# Nanobody mutations against the toxin RelE

An isoleucine in a surface loop is the landmark of this site on RelE, a bacterial addiction module toxin. The starting nanobody gathers framework and CDR2 side chains around it, while its other binding loops reach neighbouring strands that mix acidic and hydrophobic residues. All complexes here are computer models, and all binding outcomes are predictions rather than measurements.

Target sequence: MKYKIEITEDVKTDLSWFKAQERKEILTGIKEQLLHEPMKETRNRKKLRDNSVAPWELRLGKYRIFYQVDNDIVTVVVISVGMKKHNILYIRGKEIKI

Starting nanobody: EVQLVESGGGLVQAGESLRLSCAASGSTSNILNMGWYRQPPGKQREGVAAIFGGGNTNYAESVKGRFAISKANAKNTVYLQMNSLRPEDTAVYYCKVLKIGRDYWGQGTQVTVSS

A model of the two together, with the target as the first chain:
């Protein structure tokens, strides 16, 4: 089953903090990893404990993509995009603790 | 805490139109999408239409071209315009708001389409 991927306006802003090549890598990885079985845990897709960011995380190298699945309409909603630097998560340059 | 109030349901004949509304109140920040779902008699609830913060919409195949979802952001209200209604559209229609990590549902409004 193939999911529709919805990118929010907040994520468009998050992506503006990355260089053009990095944005292409992130968007390509989102499509490759989340179109199918977005709620199946893998090395790269993890269900997160309760937090204020998102219920799911996709790991693409240093990038972190936070998302939620609306199964009733077969849609992945991408909520936030950040990166890890020295094991610290940054979203729009701010340290975020999950 | 989000409260949802649906209205606009009723009894109509096949081929006619109805417009459903859903007003959201309470903590309405950080809404990911708003949408309409329906439960036909004796069947499981199914998705009908959803609208996202950026205006993108999603429809079930069975309603494409006949139904239109829209929203009035200033009023936190979503609408479902249902045209060319068929008896198989008969169902309880629910409004849903999706927020991060949880969803909120209205009490539902009955739509009955007679042939």
């Amino acid at each position: 089953m193939k999911y529709k991927i919805e990118i929010t306006e907040d994520v468009k802003t998050d992506l503006s903090w990355f260089k053009a090549q990095e944005r292409k890598e992130i968007l390509t990885g989102i499509k490759e990893q989340l179109l199918h079985e977005p709620m199946k845990e893998t090395r790269n897709r993890k269900k997160l404990r309760d937090n204020s960011v998102a219920p799911w995380e996709l790991r693409l190298g240093k990038y972190r993509i936070f998302y939620q699945v609306d199964n009733d309409i077969v849609t992945v909603v991408v909520i936030s995009v950040g990166m890890k630097k020295h094991n610290i998560l940054y979203i729009r340059g701010k340290e975020i603790k999950i | 805490e989000v409260q949802l109030v649906e209205s606009g349901g009723g009894l109509v004949q096949a081929g006619e139109s109805l417009r459903l509304s859903c007003a959201a109140s309470g903590s309405t920040s950080n809404i990911l999408n708003m949408g309409w779902y329906r439960q036909p008699p004796g069947k499981q609830r199914e998705g009908v239409a959803a609208i996202f913060g950026g205006g993108n919409t999603n429809y079930a195949e069975s309603v494409k071209g006949r139904f239109a979802i829209s929203k009035a952001n200033a009023k936190n209200t979503v609408y479902l315009q249902m045209n060319s209604l068929r008896p198989e559209d008969t169902a309880v229609y629910y409004c849903k708001v999706l927020k991060i990590g949880r969803d909120y549902w209205g009490q539902g409004t009955q739509v009955t389409v007679s042939s």

Numbering runs sequentially along each chain and follows no antibody scheme. Mutations are always in the binder, and each trial is compared with the template, the best design up to that point.

## Trial 1: G53Q and N58I

In our computational screen, G53Q with N58I is predicted to strengthen binding. Both lie in CDR2. The binder's Asn58 hydrogen-bonds to target Thr75 and the backbone of Ile73, the landmark isoleucine. Ile58 gives up those bonds and rests against target Lys4, whose long hydrocarbon stem can suit a nonpolar partner. Position 53 makes no steady contact as either glycine or glutamine. The gain cannot be assigned to one mutation, and both enter the template.

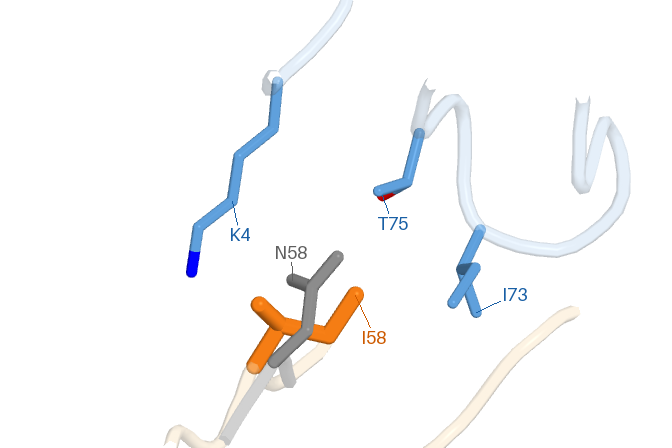
N58I beside target Lys4, Ile73 and Thr75, with the old side chain gray, the new one orange and target residues blue. The close-ups each come from a single predicted structure, whose polar contacts are dashed; the discussion ignores those that don't recur across predictions.

## Trial 2: A50D and N56G

All told, the A50D and N56G variant is predicted to bind far more weakly, and it finds no reliable pose. In the template's CDR2, Ala50 lies against target Ile73 and Asn56 hydrogen-bonds to target Glu6. Aspartate brings a charge to a hydrophobic contact, while glycine removes the bonding side chain. Either could be responsible, and neither is kept.

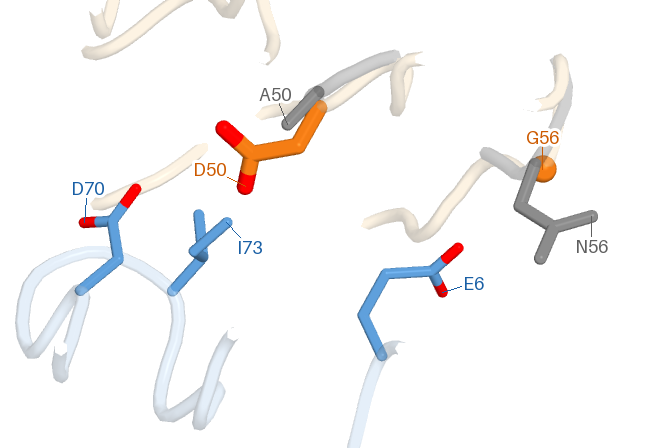
N56G and A50D laid onto the template's pose, near target Glu6, Asp70 and Ile73.

## Trial 3: I100L

I100L pushes predicted binding downward. This CDR3 residue touches target Ile79 as either isomer, so the contacts do not explain the loss. Isoleucine's branching close to the backbone may fit better, and it stays.

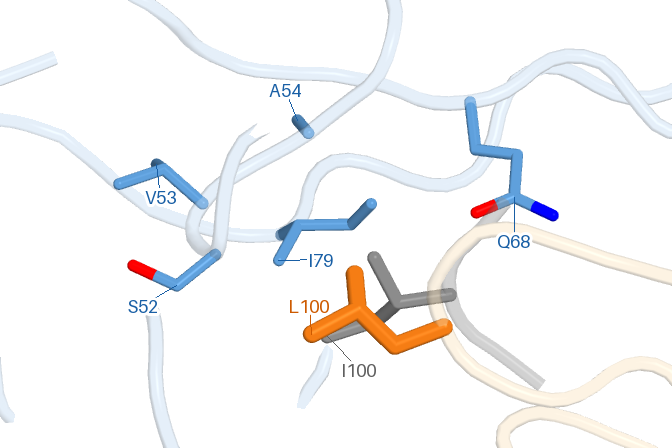
I100L with target Ile79, Gln68 and the loop from Ser52 to Ala54.

## Trial 4: G101Y

On this prediction, G101Y would make binding about the same. The backbone of Gly101 in CDR3 hydrogen-bonds to target Gln68. Tyr101 instead lies on target Asn51, Ala54 and Pro55, with hydrogen bonds to the first two. The binder's backbone bonding to Gln68 shifts from Lys99 to Ile100, and its Leu32 also meets Gln68. The new contacts may only offset the rearrangement, and the template keeps glycine.

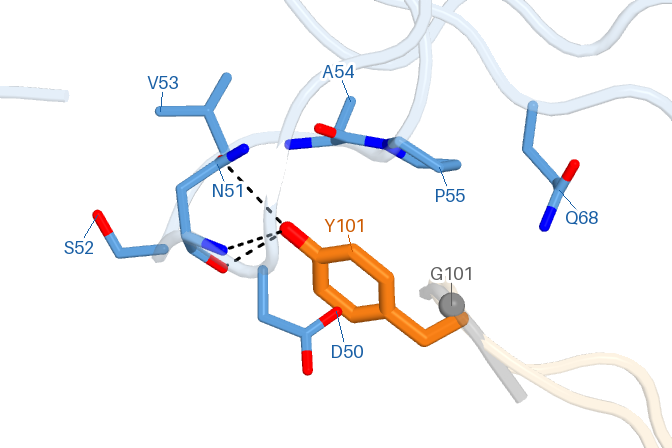
G101Y near target Asn51, Ala54, Pro55 and Gln68.

## Trial 5: F52K

For this binder, F52K is predicted to hinder binding severely. Phe52 in CDR2 spreads its ring over target Glu6, Ile73 and Thr75, whereas the lysine variant cannot be placed with confidence. The nearby glutamate might seem to invite a positive charge, but a broad nonpolar face apparently matters more. Phe52 stays.

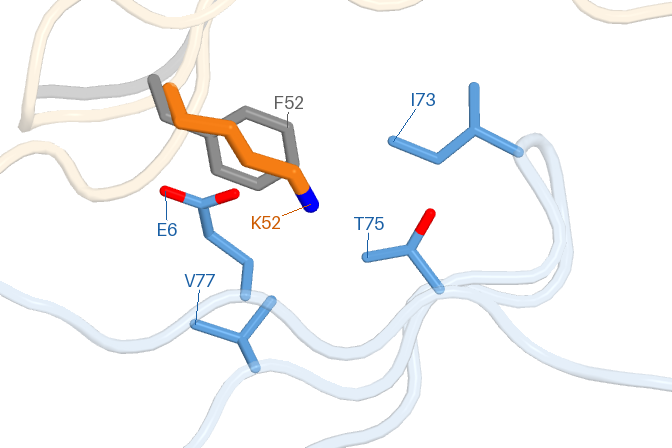
F52K laid onto the template's pose, over target Glu6, Ile73, Thr75 and Val77.

## Trial 6: L98V

The L98V variant probably binds worse, according to the model. Leu98 in CDR3 leans on target Asp70, but the shorter valine only grazes Asp70 and Gln68. Elsewhere, the binder's Leu32 leaves target Val77, its Asn33 loses a hydrogen bond to Asp70, and its Phe52 leaves Ile73. Leucine's reach may help seat the neighbouring loops, and it is retained.

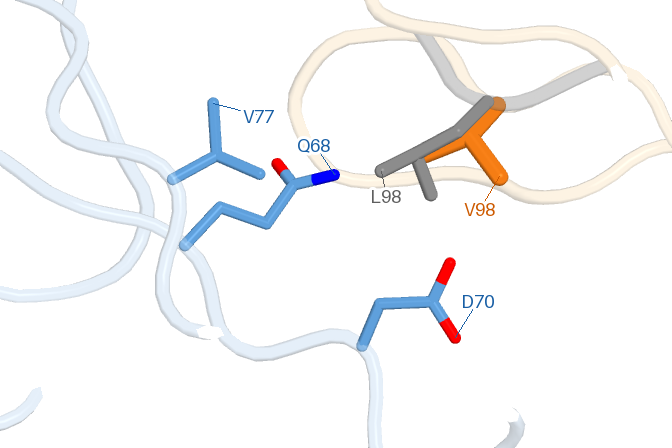
L98V facing target Gln68, Asp70 and Val77.

## Trial 7: L98H

Our screen predicts that L98H weakens binding sharply. The binder's Leu98 contact with target Asp70 gives way to a complex with no dependable pose. Histidine could in principle hydrogen-bond to aspartate, but its flat, polar ring seems a poor substitute here. Together with valine, it suggests a need for both reach and aliphatic character. The template is unchanged.

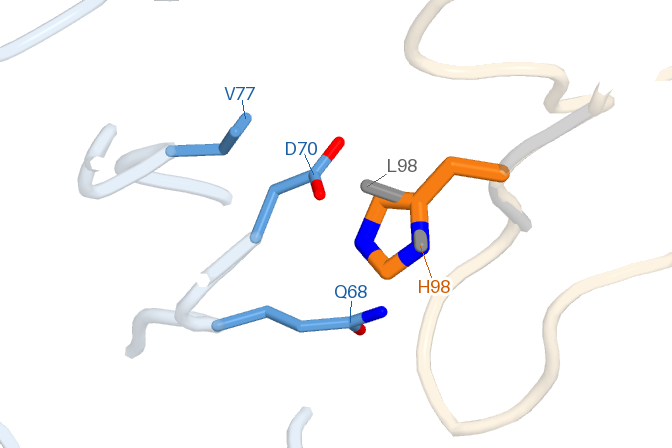
L98H laid onto the template's pose, near target Gln68, Asp70 and Val77.

## Trial 8: N56F and I58R

Overall, the N56F and I58R variant is expected to bind much more weakly, and its pose is uncertain. Phenylalanine cannot reproduce the hydrogen bond from the binder's Asn56 to target Glu6. Arginine puts a positive charge where Ile58 meets target Lys4. Both are plausible causes, and both are dropped.

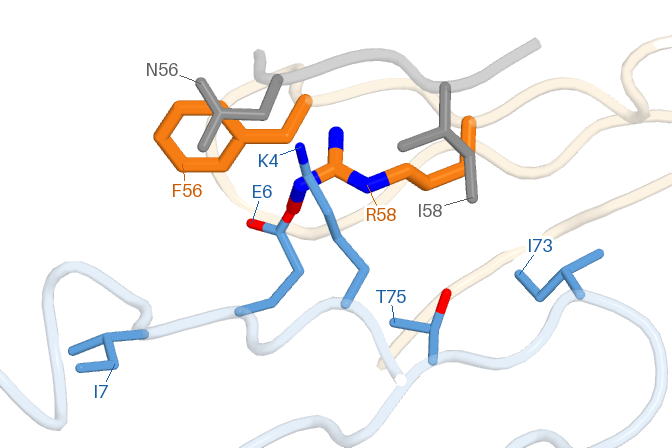
I58R and N56F with target Lys4, Glu6, Ile73 and Thr75.

## Trial 9: I58S and R102Y

Together, I58S and R102Y move computed binding down. Ser58 scarcely reaches target Lys4, which Ile58 packs against, although the backbone of the binder's Thr57 gains a hydrogen bond to that lysine. In CDR3, both Arg102 and Tyr102 merely brush target Gln68. Lost packing at 58 is a reasonable suspect, but the removed charge may also count. Neither mutation is carried forward.

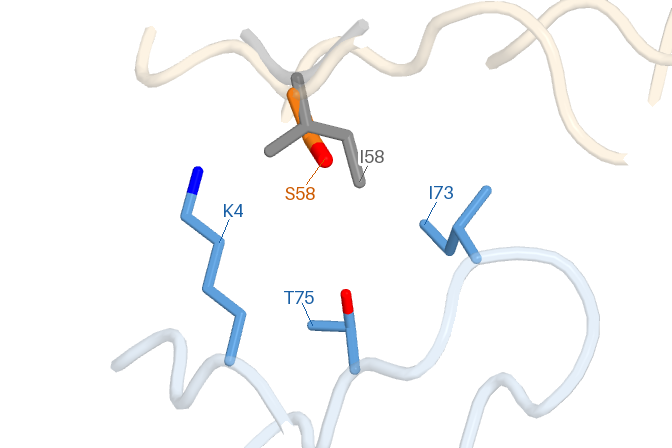
I58S near target Lys4, Ile73 and Thr75.

## Trial 10: F52V

By this prediction, F52V would make binding weaker. Valine keeps the binder's contact with target Glu6 but loses Ile73 and Thr75. Other contacts appear: the binder's Tyr37 hydrogen-bonds to target Asp70, its Gln53 meets Thr8, and its Leu98 meets Gln68. These apparently do not make up for the missing ring. The setback is milder than with lysine, consistent with a nonpolar preference, and Phe52 remains.

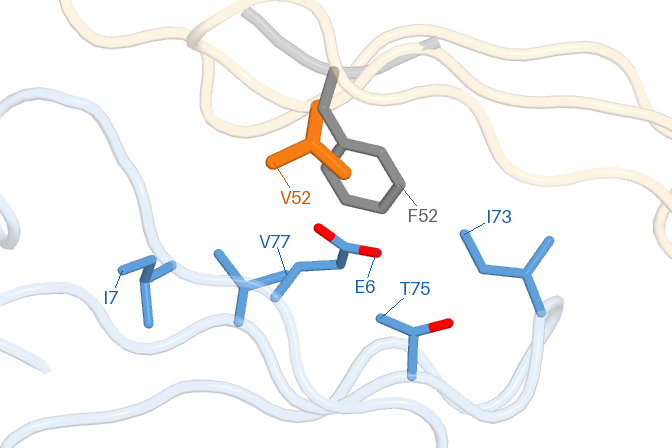
F52V with target Glu6, Ile73, Thr75 and Val77.

## Trial 11: G54L

In this binder, G54L helps predicted binding greatly. Gly54 in CDR2 hardly touches target Glu9. Leucine reaches across target Ile7, Thr8, Glu9 and Lys12, where a strand leads into a helix. The binder's Gln53 now lies on Thr8 and hydrogen-bonds to the backbone of Glu9, while its Ala50 loses contact with target Ile73.

The likely benefit is new buried surface, since even charged residues such as glutamate and lysine offer nonpolar stems to a leucine. G54L joins G53Q and N58I in the template.

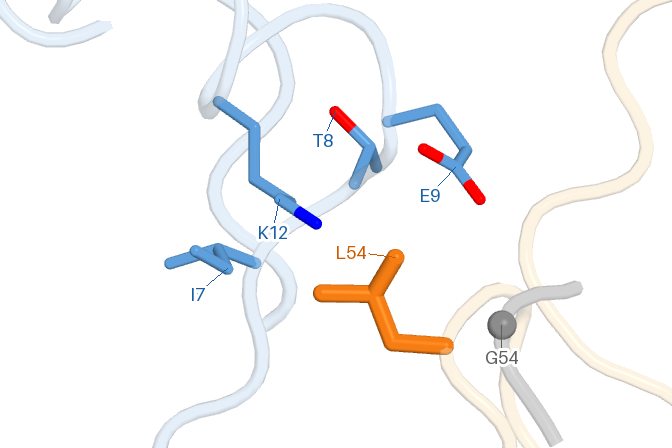
G54L against target Ile7, Thr8, Glu9 and Lys12.

## Trial 12: T57A

The T57A variant probably binds about equally in the model. Neither threonine nor alanine at this CDR2 position holds a steady target contact, so there seems little to lose. The template keeps Thr57.

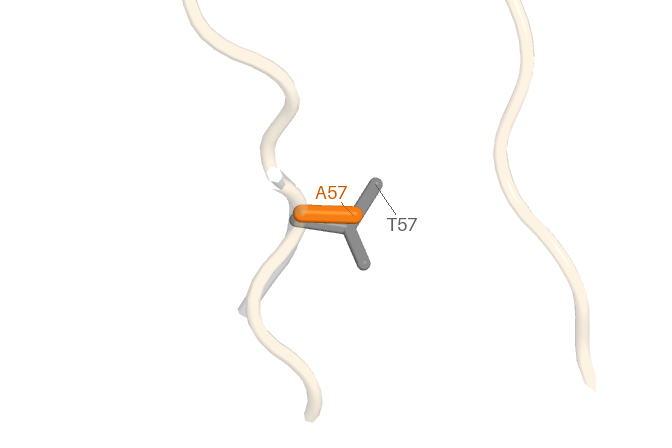
T57A, with no target residue close enough to be drawn.

## Trial 13: M34I

In the screen, M34I is predicted to leave binding essentially unchanged. This CDR1 position usually faces a nanobody's core, and neither side chain engages the target consistently. The hydrophobic exchange appears tolerated but is not adopted.

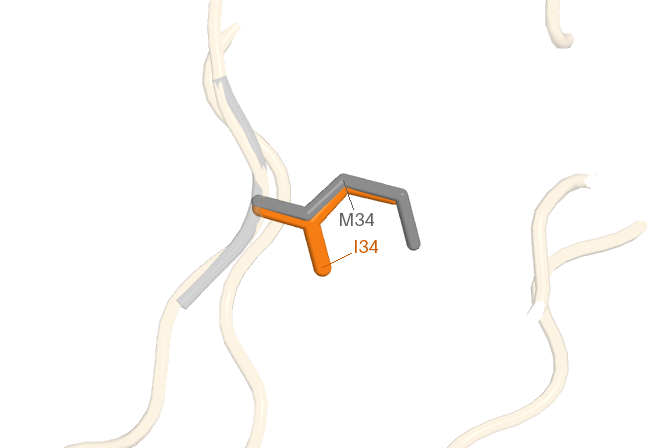
M34I, with no target residue near enough to appear.

## Trial 14: F52Y and G101L

Taken together, F52Y and G101L give a variant predicted to bind far more weakly. Tyr52 keeps the ring's contacts with target Glu6, Ile73 and Val77 but loses Thr75. Leu101 trades the glycine's backbone bond to target Gln68 for packing on Ala54 and Pro55.

The binder's Asn33 and Leu98 also let go of target Asp70, and its Lys96 loses a salt bridge to Asp72. New contacts from binder Tyr37 to Asp70 and from binder Ile58 to Thr75 do not compensate. The earlier tolerance of Tyr101 casts some suspicion on the added hydroxyl at 52, but leucine at 101 is untested alone. Both mutations are discarded.

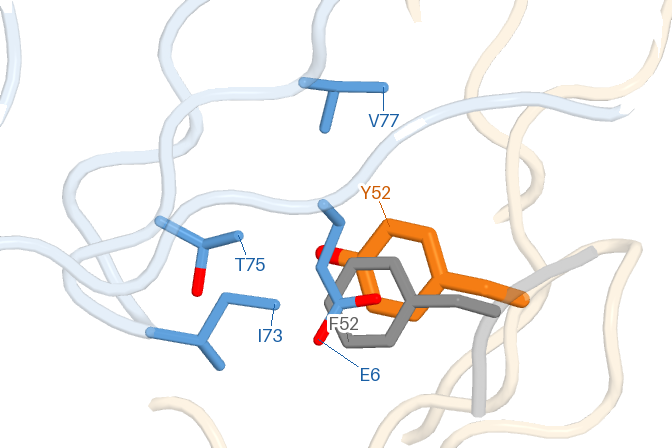
F52Y over target Glu6, Ile73, Thr75 and Val77.

## Trial 15: L32I and F52W

L32I with F52W drives predicted binding steeply downward, leaving no trustworthy pose. In the template, Leu32 of CDR1 covers target Val77 and Ile79, and Phe52 also reaches Val77. Altered branching and a larger ring could each crowd this shared hydrophobic patch. Their effects cannot be separated, and neither is kept.

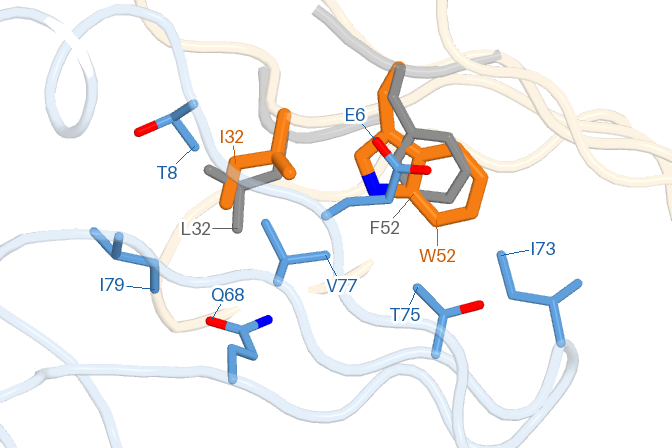
F52W and L32I laid onto the template's pose, near target Glu6, Ile73, Thr75, Val77 and Ile79.

## Trial 16: F52K and N56R

As modelled, F52K with N56R would make binding much weaker, again without a settled pose. The binder's Phe52 and Asn56 both contact target Glu6, and replacing them with positive residues yields no sign of useful charge pairing. F52K was already damaging alone, so little can be learned about Arg56. The template stands.

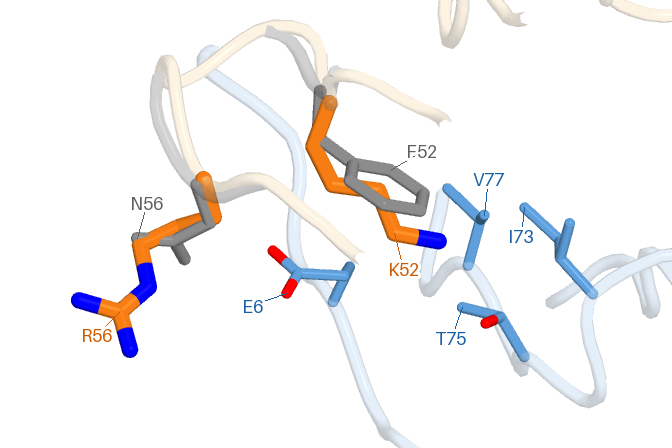
F52K and N56R laid onto the template's pose, around target Glu6, Ile73, Thr75 and Val77.

## Trial 17: L54Q and L98Y

For this nanobody, L54Q with L98Y hinders computed binding badly. The binder adopts a different pose: position 54 leaves the target's Ile7 to Lys12 patch for Ile79, and position 98 leaves target Gln68 and Asp70 for Pro55. Replacing both leucines, one with a polar amide and one with a bulky ring, may remove the fit that holds the original orientation. Both leucines stay.

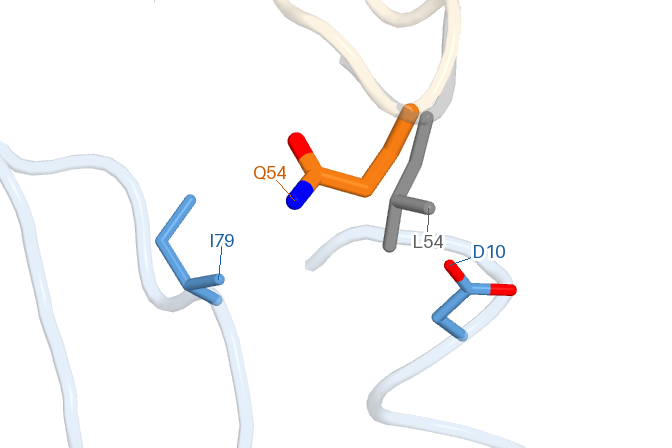
L54Q near target Asp10 and Ile79, with the old binder laid onto the new pose.

## Trial 18: N33S and I58N

The N33S and I58N variant probably binds better, on the model's evidence. Ser33 in CDR1 drops the asparagine's hydrogen bond to target Asp70 and makes no steady contact. Asn58 keeps isoleucine's packing on target Lys4 and Ile73 and restores hydrogen bonds to Thr75 and the Ile73 backbone.

In the binder's framework, Tyr37 now packs against and hydrogen-bonds to target Asp70, and Gly47 forms a backbone-to-backbone bond with Asp72. The binder's Tyr37 and Phe52 lose contact with Ile73, and its Lys96 loses the Asp72 salt bridge. The smaller serine may let the framework settle differently, though neither mutation is isolated. Both are kept, and the return of Asn58 cautions against crediting isoleucine for the first trial's gain.

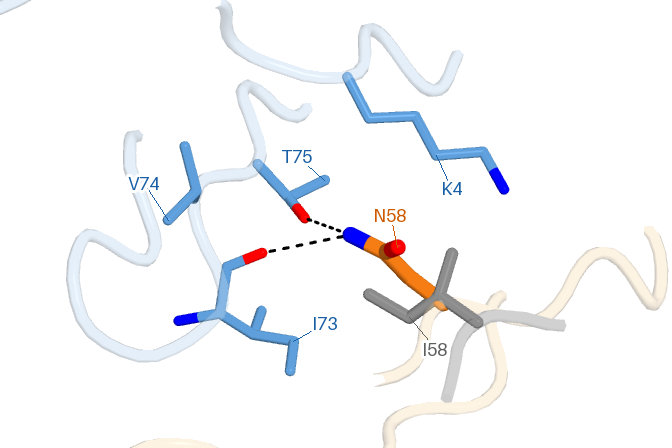
I58N with target Lys4, Ile73, Val74 and Thr75.

## The resulting design

The best design overall carries N33S, G53Q and G54L, with position 58 back at its original asparagine. Its modelled interface is confident, and it is predicted to bind far better than the starting nanobody.

Final sequence: EVQLVESGGGLVQAGESLRLSCAASGSTSNILSMGWYRQPPGKQREGVAAIFQLGNTNYAESVKGRFAISKANAKNTVYLQMNSLRPEDTAVYYCKVLKIGRDYWGQGTQVTVSS

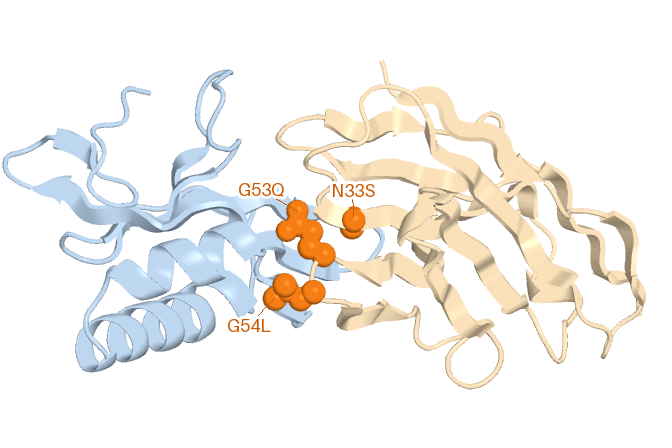
The whole final complex, with the target pale blue, the binder pale orange and side chains that differ from the start as orange spheres.

## What RelE wants from a binder

The predictions favor well-fitted nonpolar side chains on the target's exposed strands and the adjoining helix. The clearest cases are the binder's Phe52 over target Glu6, Thr75 and Val77, and its Leu54 against Ile7, Glu9 and Lys12. They also favor Leu98 near target Gln68 and Ile100 on Ile79. The binder's Leu32 on Val77 and Ile79 and its Ala50 on Ile73 complete the packing, though neither is tested alone.

Around these, the favored model uses neutral amides: binder Gln53 to the target's Glu9 backbone, Asn56 to Glu6, and Asn58 to Thr75 and the Ile73 backbone. Target Asp70 pairs with the binder's Tyr37 and Lys96, target Asp72 with its Arg45 and Gly47, and target Gln68 with the CDR3 backbone. Ile34, Ala57 and Tyr101 in the binder are each tolerated without predicted benefit.

The predictions argue against shrinking binder positions 52 or 98, putting histidine at 98, or swapping isoleucine for leucine at 100. Larger aromatics at 52 and replacements for Asn56 fare poorly too, though only in combinations. Above all, they discourage trading the Phe52 ring for a positive charge simply because a target glutamate lies nearby.